User: How does a binder grip a site where greasy side chains lie right beside acidic and basic ones? My target is an archaeal RelE/ParE family toxin from a type II toxin-antitoxin system, and my binder is a nanobody.

Target: MFEFDLSDKFRKTLIKLSKKDPIIARAINRKIKEIINRSEEEIHIYKNLMHGLKNLKRVHITEWLIMTFEVDLENKIILFTNIASRDDVYKRK

Starting nanobody: QVQLVESGGALVQPGGSLRLSCAASGFTVSGRLARWYRQAPGKEREWVAGMDGLWGEASYEDSVKGRFTISRDDARNTVYLQMNSLKPEDTAVYYCNVYYGRHYWGQGTQVTVSS

Folding the sequences together gives this model.
């Protein structure tokens, strides 16, 4: 099992969503629990956000909403970095 | 300048209590993952306790459950470890760790439990 933290950006977005769309906020919290309860072997099932970014992972919250996180296996910590639409996450700018 | 400074370590008798403090400066610990580790002479550093920044839920190494309590005081920007029913095997240097984009470590505070 992993300990975890949230980036400032993630925290701000989650607070906003908790007021605006509690159903989505609960889904995010459930997914956080699911992810931190994975074993070190199981955590590799999650897809990388980009090729070559081995420790930066992504999952879908909905068909259009993605949550990203970084895995620090040495310290057994996960940092949840962002919640954004698919388009925003994959920007090429 | 980012700093963590532990204090409160002392020599105590078995069965005694201590409260360790980890005062942070240069960043806020509110809403962050906070952890305590310890290292006995000749041994590897081991995790003791942690508290998440989202739900405030605490977790503990099995050998300290029921005896140690991690907490934080956002107003003082400080993380605590309350240690009760101390045993000789709790003798170690205790370190706090706060994660904020990277790991920040204090210098450690010595706890010695001996009759």
């Amino acid at each position: 099992m992993f300990e975890f933290d949230l980036s400032d950006k993630f925290r701000k977005t989650l607070i906003k969503l908790s007021k605006k769309d509690p159903i989505i906020a609960r889904a995010i919290n459930r997914k956080i629990k699911e992810i931190i309860n994975r074993s070190e072997e199981e955590i590799h099932i999650y897809k990388n956000l980009m090729h070559g970014l081995k420790n930066l992972k992504r999952v879908h919250i909905t068909e259009w909403l993605i949550m990203t996180f970084e895995v620090d296996l040495e310290n057994k910590i996960i940092l949840f970095t962002n919640i954004a639409s698919r388009d925003d996450v994959y920007k090429r700018k | 300048q980012v700093q963590l400074v532990e204090s409160g370590g002392a020599l105590v008798q078995p069965g005694g209590s201590l409260r360790l403090s980890c005062a942070a400066s240069g960043f806020t610990v509110s809403g962050r993952l906070a952890r305590w580790y310890r290292q006995a002479p000749g041994k590897e550093r081991e995790w003791v306790a942690g508290m998440d920044g989202l739900w405030g839920e605490a977790s503990y190494e099995d050998s300290v459950k029921g005896r140690f309590t991690i907490s934080r005081d956002d107003a003082r920007n400080t993380v605590y470890l309350q240690m009760n029913s101390l045993k000789p095997e709790d003798t170690a240097v205790y370190y706090c760790n706060v994660y904020y984009g990277r790991h920040y470590w204090g210098q450690g505070t010595q706890v010695t439990v001996s009759s």

Advisor: It has to cover the hydrophobic surface while leaving each nearby charge a partner or access to water. Every structure and every shift in binding here is computed, not measured. Numbering runs sequentially along each chain, without an antibody scheme, and each candidate is compared with the baseline, the best design so far.

User: State how the R32Q substitution alters the interaction between the binder and the target.

Advisor: The predicted interaction is diminished. In CDR1, R32 forms salt bridges with the target's D5 and D8 and hydrogen bonds to its L6 backbone. The candidate cannot be placed reliably, but losing the charge probably costs more than is gained by easing repulsion from target R11.

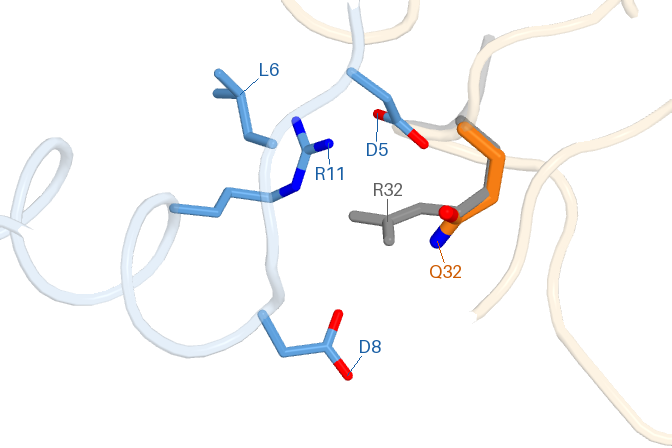
R32Q laid onto the baseline pose, with the old side chain gray, the new one orange and target D5, L6, D8 and R11 blue. Here and below, any dashes link polar atoms that lie close in one sampled model; the text follows the consensus of the predictions, so the two can differ.

User: Does Y99F confer improved recognition of the target?

Advisor: No, predicted recognition is about the same, so tyrosine stays. Y99, in CDR3, rests against the target's strand residues D5, I77 and L79. Phenylalanine's placement is uncertain, though the outcome suggests that the hydroxyl adds little.

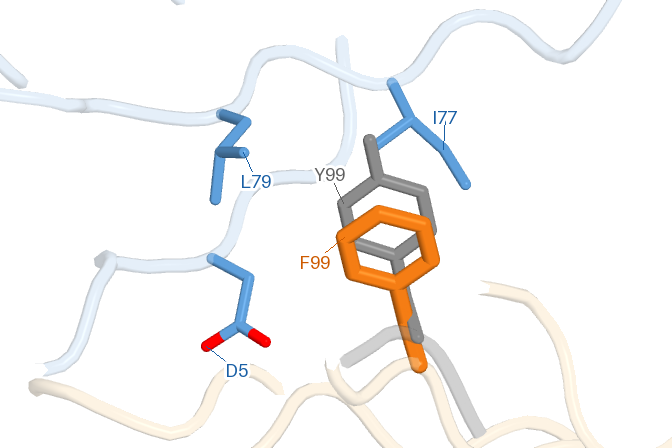
Y99F beside target D5, I77 and L79.

User: What does G50T do to the binder's affinity for the target?

Advisor: It lowers the predicted affinity. G50, in CDR2, only grazes target E3. A branched side chain might crowd this spot, but without a dependable pose the cause remains open.

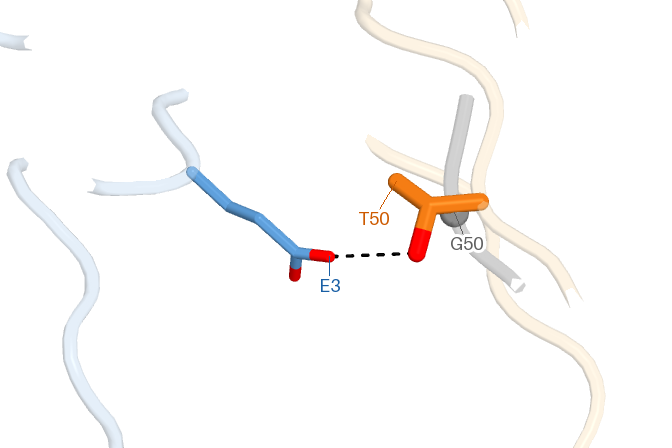
G50T near target E3.

User: So if I introduce W55V, does binding go down?

Advisor: Yes, it is predicted to drop. This CDR2 tryptophan spans the target's strand residue F4 and helix residues N29, I32 and K33, and hydrogen bonds to N29. Valine's contacts are unresolved, but it is probably too small to cover that surface, and its side chain cannot hydrogen bond.

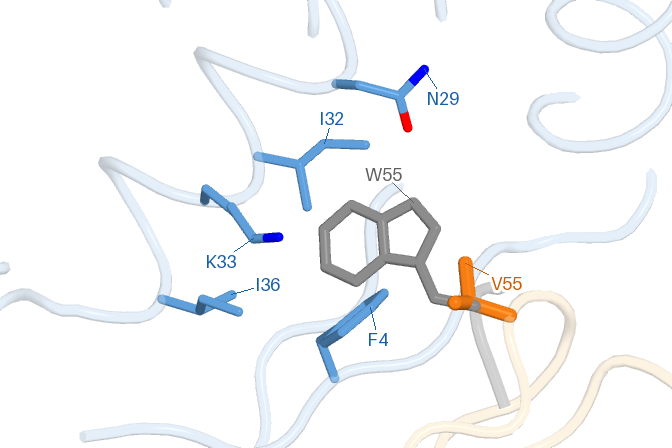
W55V laid onto the baseline pose, with target F4, N29, I32, K33 and I36.

User: How does Y99V alter the interaction?

Advisor: The modelled interaction weakens, and no trustworthy pose emerges. Since phenylalanine is tolerated here and valine is not, a broad ring seems useful for reaching across target D5, I77 and L79.

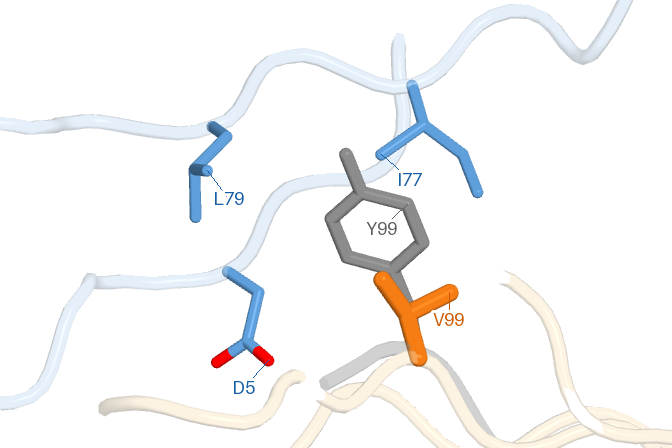
Y99V laid onto the baseline pose, with target D5, I77 and L79.

User: Does S59Q improve recognition?

Advisor: Yes, predicted recognition improves greatly, and this candidate becomes the baseline. In CDR2, serine merely brushes target E3, whereas the longer glutamine lies against target M1. Meanwhile, binder H103 loses its packing against target I77. The added reach may help, although these small contact changes hardly explain so large a gain.

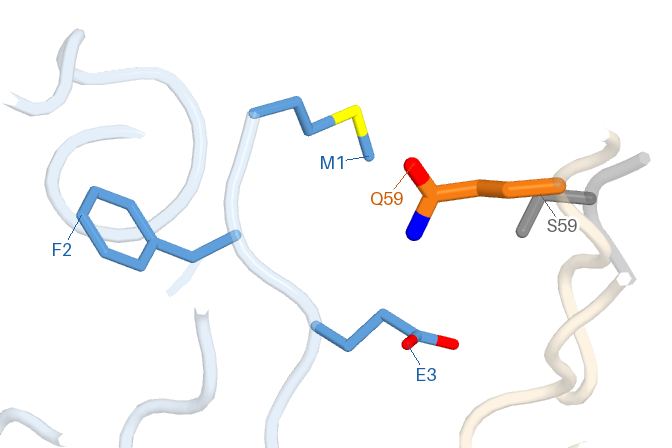
S59Q beside target M1, F2 and E3.

User: What does H103L do to affinity?

Advisor: It raises the computed affinity, so L103 joins Q59 in the baseline. With Q59 present, this CDR3 histidine only skims target N75 and I77, while leucine settles against both. A nonpolar side chain plausibly makes a better neighbor for that isoleucine.

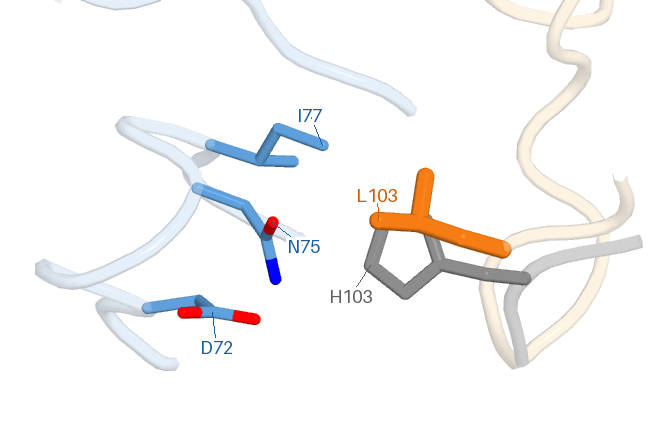
H103L beside target D72, N75 and I77.

User: If I introduce G53E, does binding go down?

Advisor: Yes, predicted binding drops sharply. In the baseline, this CDR2 glycine makes only glancing contact with target R11. Glutamate might look like a partner for that arginine, but no reliable pose supports the pairing. The loop may need glycine's small size or backbone freedom.

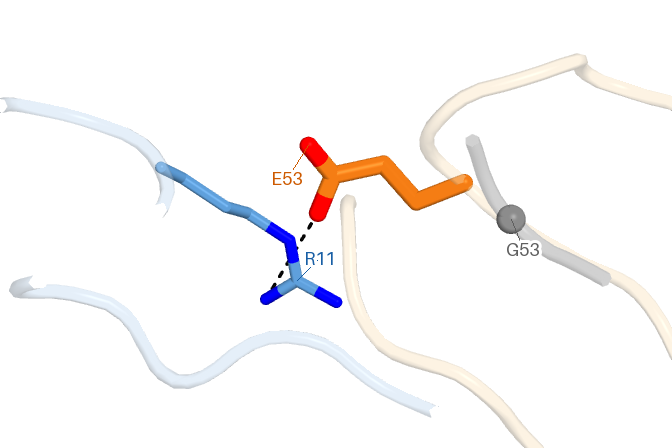
G53E near target R11.

User: State how L54Y alters the interaction.

Advisor: The predicted interaction is enhanced, and Y54 is carried forward. In CDR2, leucine nestles against target F4, L6 and L14. Tyrosine keeps those contacts and extends to target N29, packing against it and forming a hydrogen bond. It seems to suit a hydrophobic patch with a polar rim.

Elsewhere, binder W55 gives up its own hydrogen bond to N29, binder L33 loses its packing against target D5, and binder R35 gains a hydrogen bond to the target's K76 backbone.

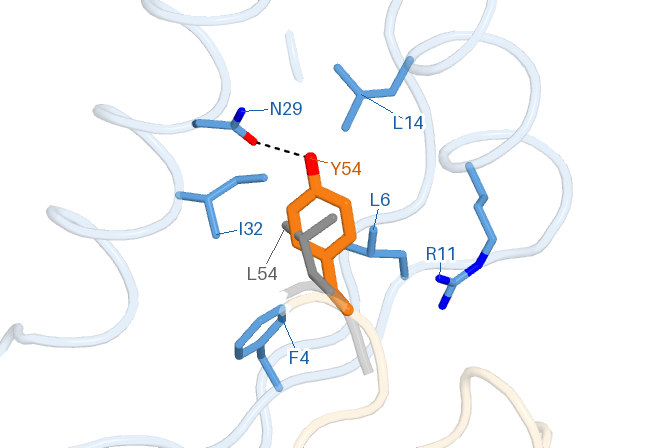
L54Y among target F4, L6, R11, L14, N29 and I32.

User: Does R35K confer better recognition?

Advisor: No, predicted recognition worsens. R35, in CDR1, forms a salt bridge with target E3, lies against E3 and I77, and hydrogen bonds to the target backbone at N75 and K76. Lysine keeps only the E3 contacts, and the binder's framework residue W47 loses its hydrogen bond to E3. Charge alone apparently cannot replace arginine's flat, forked set of hydrogen bond donors.

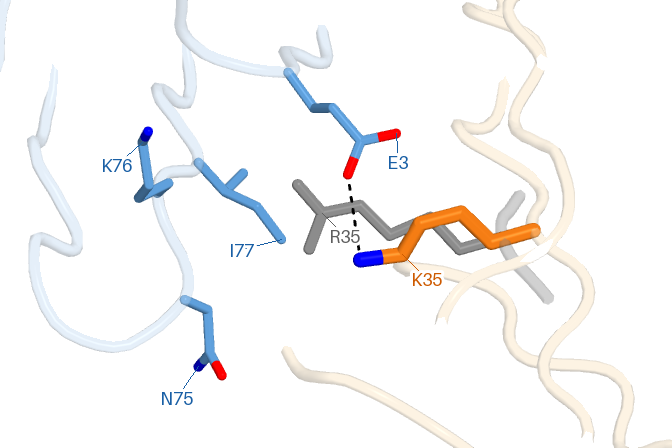
R35K beside target E3, N75, K76 and I77.

User: What does R35L do to affinity?

Advisor: It lowers the expected affinity greatly. Leucine still touches target E3, but the salt bridge, backbone hydrogen bonds and I77 contact disappear. Binder R32 also loses its salt bridge with target D5. That leucine fares worse than lysine suggests the charge matters as well as the hydrogen bonds.

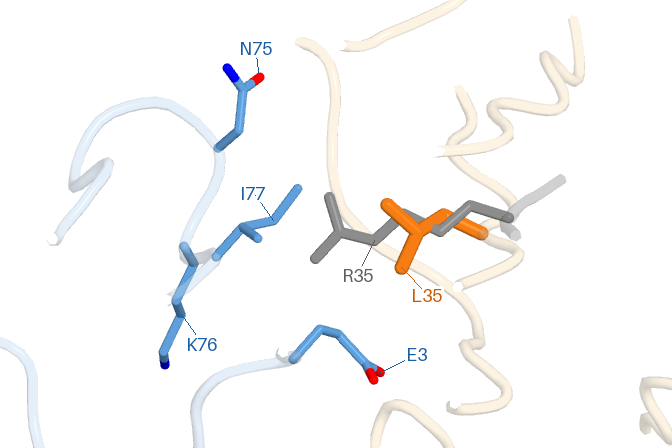
R35L beside target E3, N75, K76 and I77.

User: So with G31Q, does binding go down?

Advisor: No, predicted binding holds steady, and the baseline keeps glycine. This CDR1 position hydrogen bonds to target R11 through its backbone. Glutamine preserves that bond and also leans against R11, with no evident benefit.

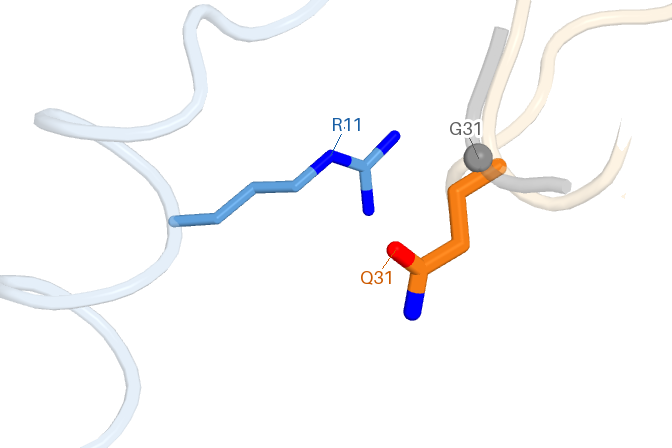
G31Q beside target R11.

User: How does the D52N substitution alter the interaction?

Advisor: It leaves the modelled interaction essentially unaltered, so aspartate stays. Both residues sit against target F4 from CDR2. They are similar in shape, which suggests that this contact does not depend on the negative charge.

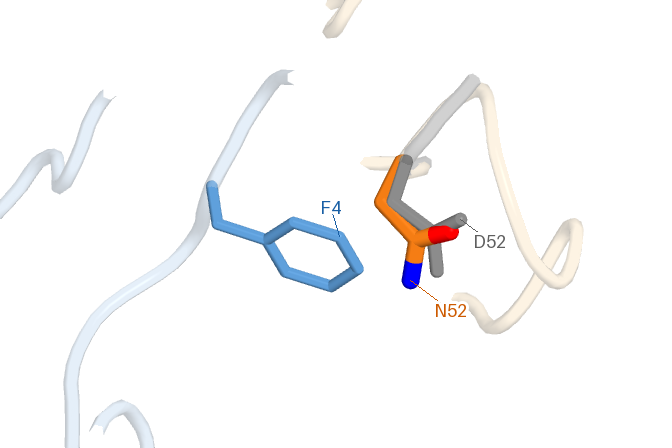
D52N beside target F4.

User: Does R32F improve recognition of the target?

Advisor: No, predicted recognition becomes much worse. Arginine's salt bridges with target D5 and D8 and its hydrogen bond to the L6 backbone give way to a faint contact with D5. As with glutamine, the likely problem is that these acids lose their positive partner, and phenylalanine cannot even offer a side-chain hydrogen bond.

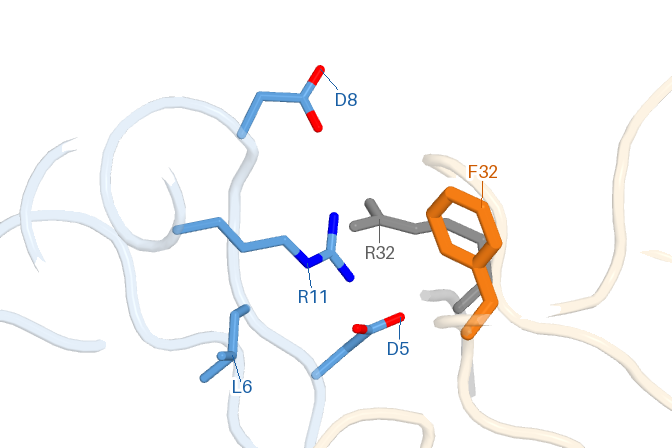
R32F beside target D5, L6, D8 and R11.

User: What does G31R do to affinity?

Advisor: It lowers the predicted affinity steeply. The candidate has no dependable pose, so the fate of the backbone hydrogen bond to target R11 is unknown. Because neutral glutamine fits here, repulsion from R11 is a likelier cause than a strict need for glycine.

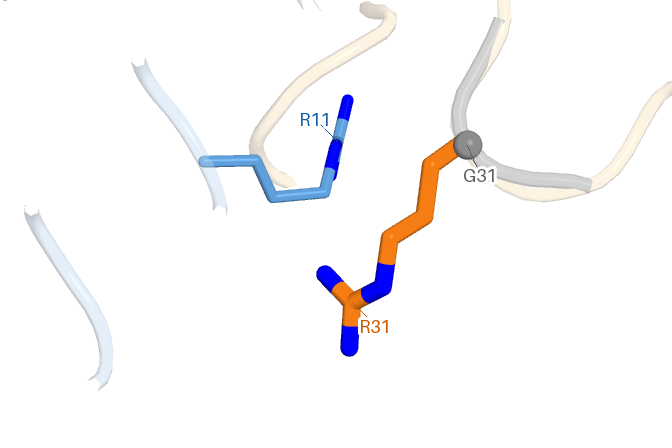
G31R laid onto the baseline pose, near target R11.

User: If I introduce L33I, does binding go down?

Advisor: Yes, it is predicted to fall a long way. L33, in CDR1, fits against the target's strand residues E3, F4 and I77. Isoleucine is just as large but branches closer to the backbone, which may spoil a snug fit. That remains a guess, as the candidate's position is unresolved.

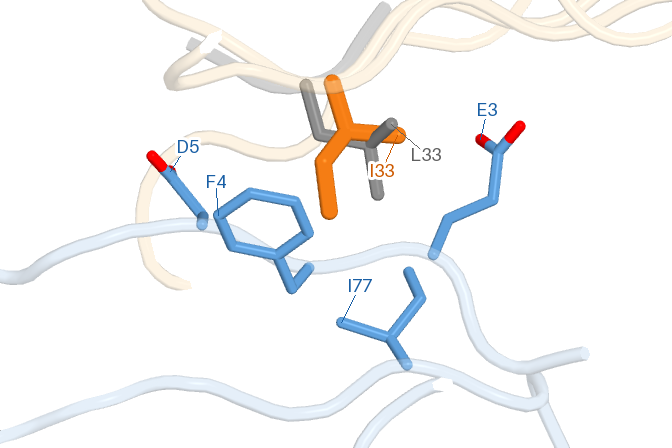
L33I beside target E3, F4, D5 and I77.

User: Which design comes out best overall?

Advisor: The one carrying S59Q, H103L and L54Y, which is predicted to bind far better than the starting nanobody.

Final design: QVQLVESGGALVQPGGSLRLSCAASGFTVSGRLARWYRQAPGKEREWVAGMDGYWGEAQYEDSVKGRFTISRDDARNTVYLQMNSLKPEDTAVYYCNVYYGRLYWGQGTQVTVSS

Its interface is modelled with moderate confidence. It includes a salt bridge between binder E57 and target K33 that cannot be assigned to a particular substitution. Binder Q59 is no longer among the main contacts, so the reason for its benefit stays uncertain.

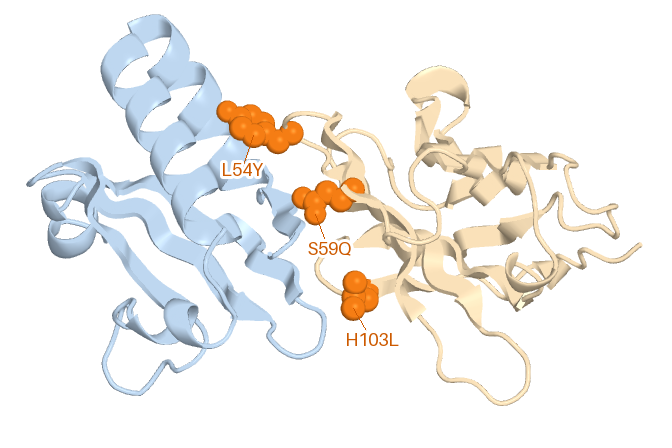
The final complex, with the target pale blue, the binder pale orange and the side chains changed by S59Q, H103L and L54Y as orange spheres.

User: What does this target want from a binder?

Advisor: The predictions favor arginines that meet both an acid and the target's backbone: binder R32 at target D5, D8 and L6, and binder R35 at target E3, N75 and K76.

Around them, they favor well-fitted hydrophobic side chains. On the target's strands, that means leucine at binder position 33 and tyrosine or phenylalanine at 99, with leucine at 103 beside target I77. Between target F4 and the helices, it means binder W55 and Y54, the latter adding a hydrogen bond to target N29. Glutamine is favored at binder position 59, while glutamine at 31 and asparagine at 52 are merely tolerated.

In the binder, the predictions argue against replacing R32 or R35, even with lysine at 35, and against shrinking the rings at 55 or 99 to valine. They also disfavor isoleucine at 33, threonine at 50, glutamate at 53, and an arginine at 31 next to the target's own R11.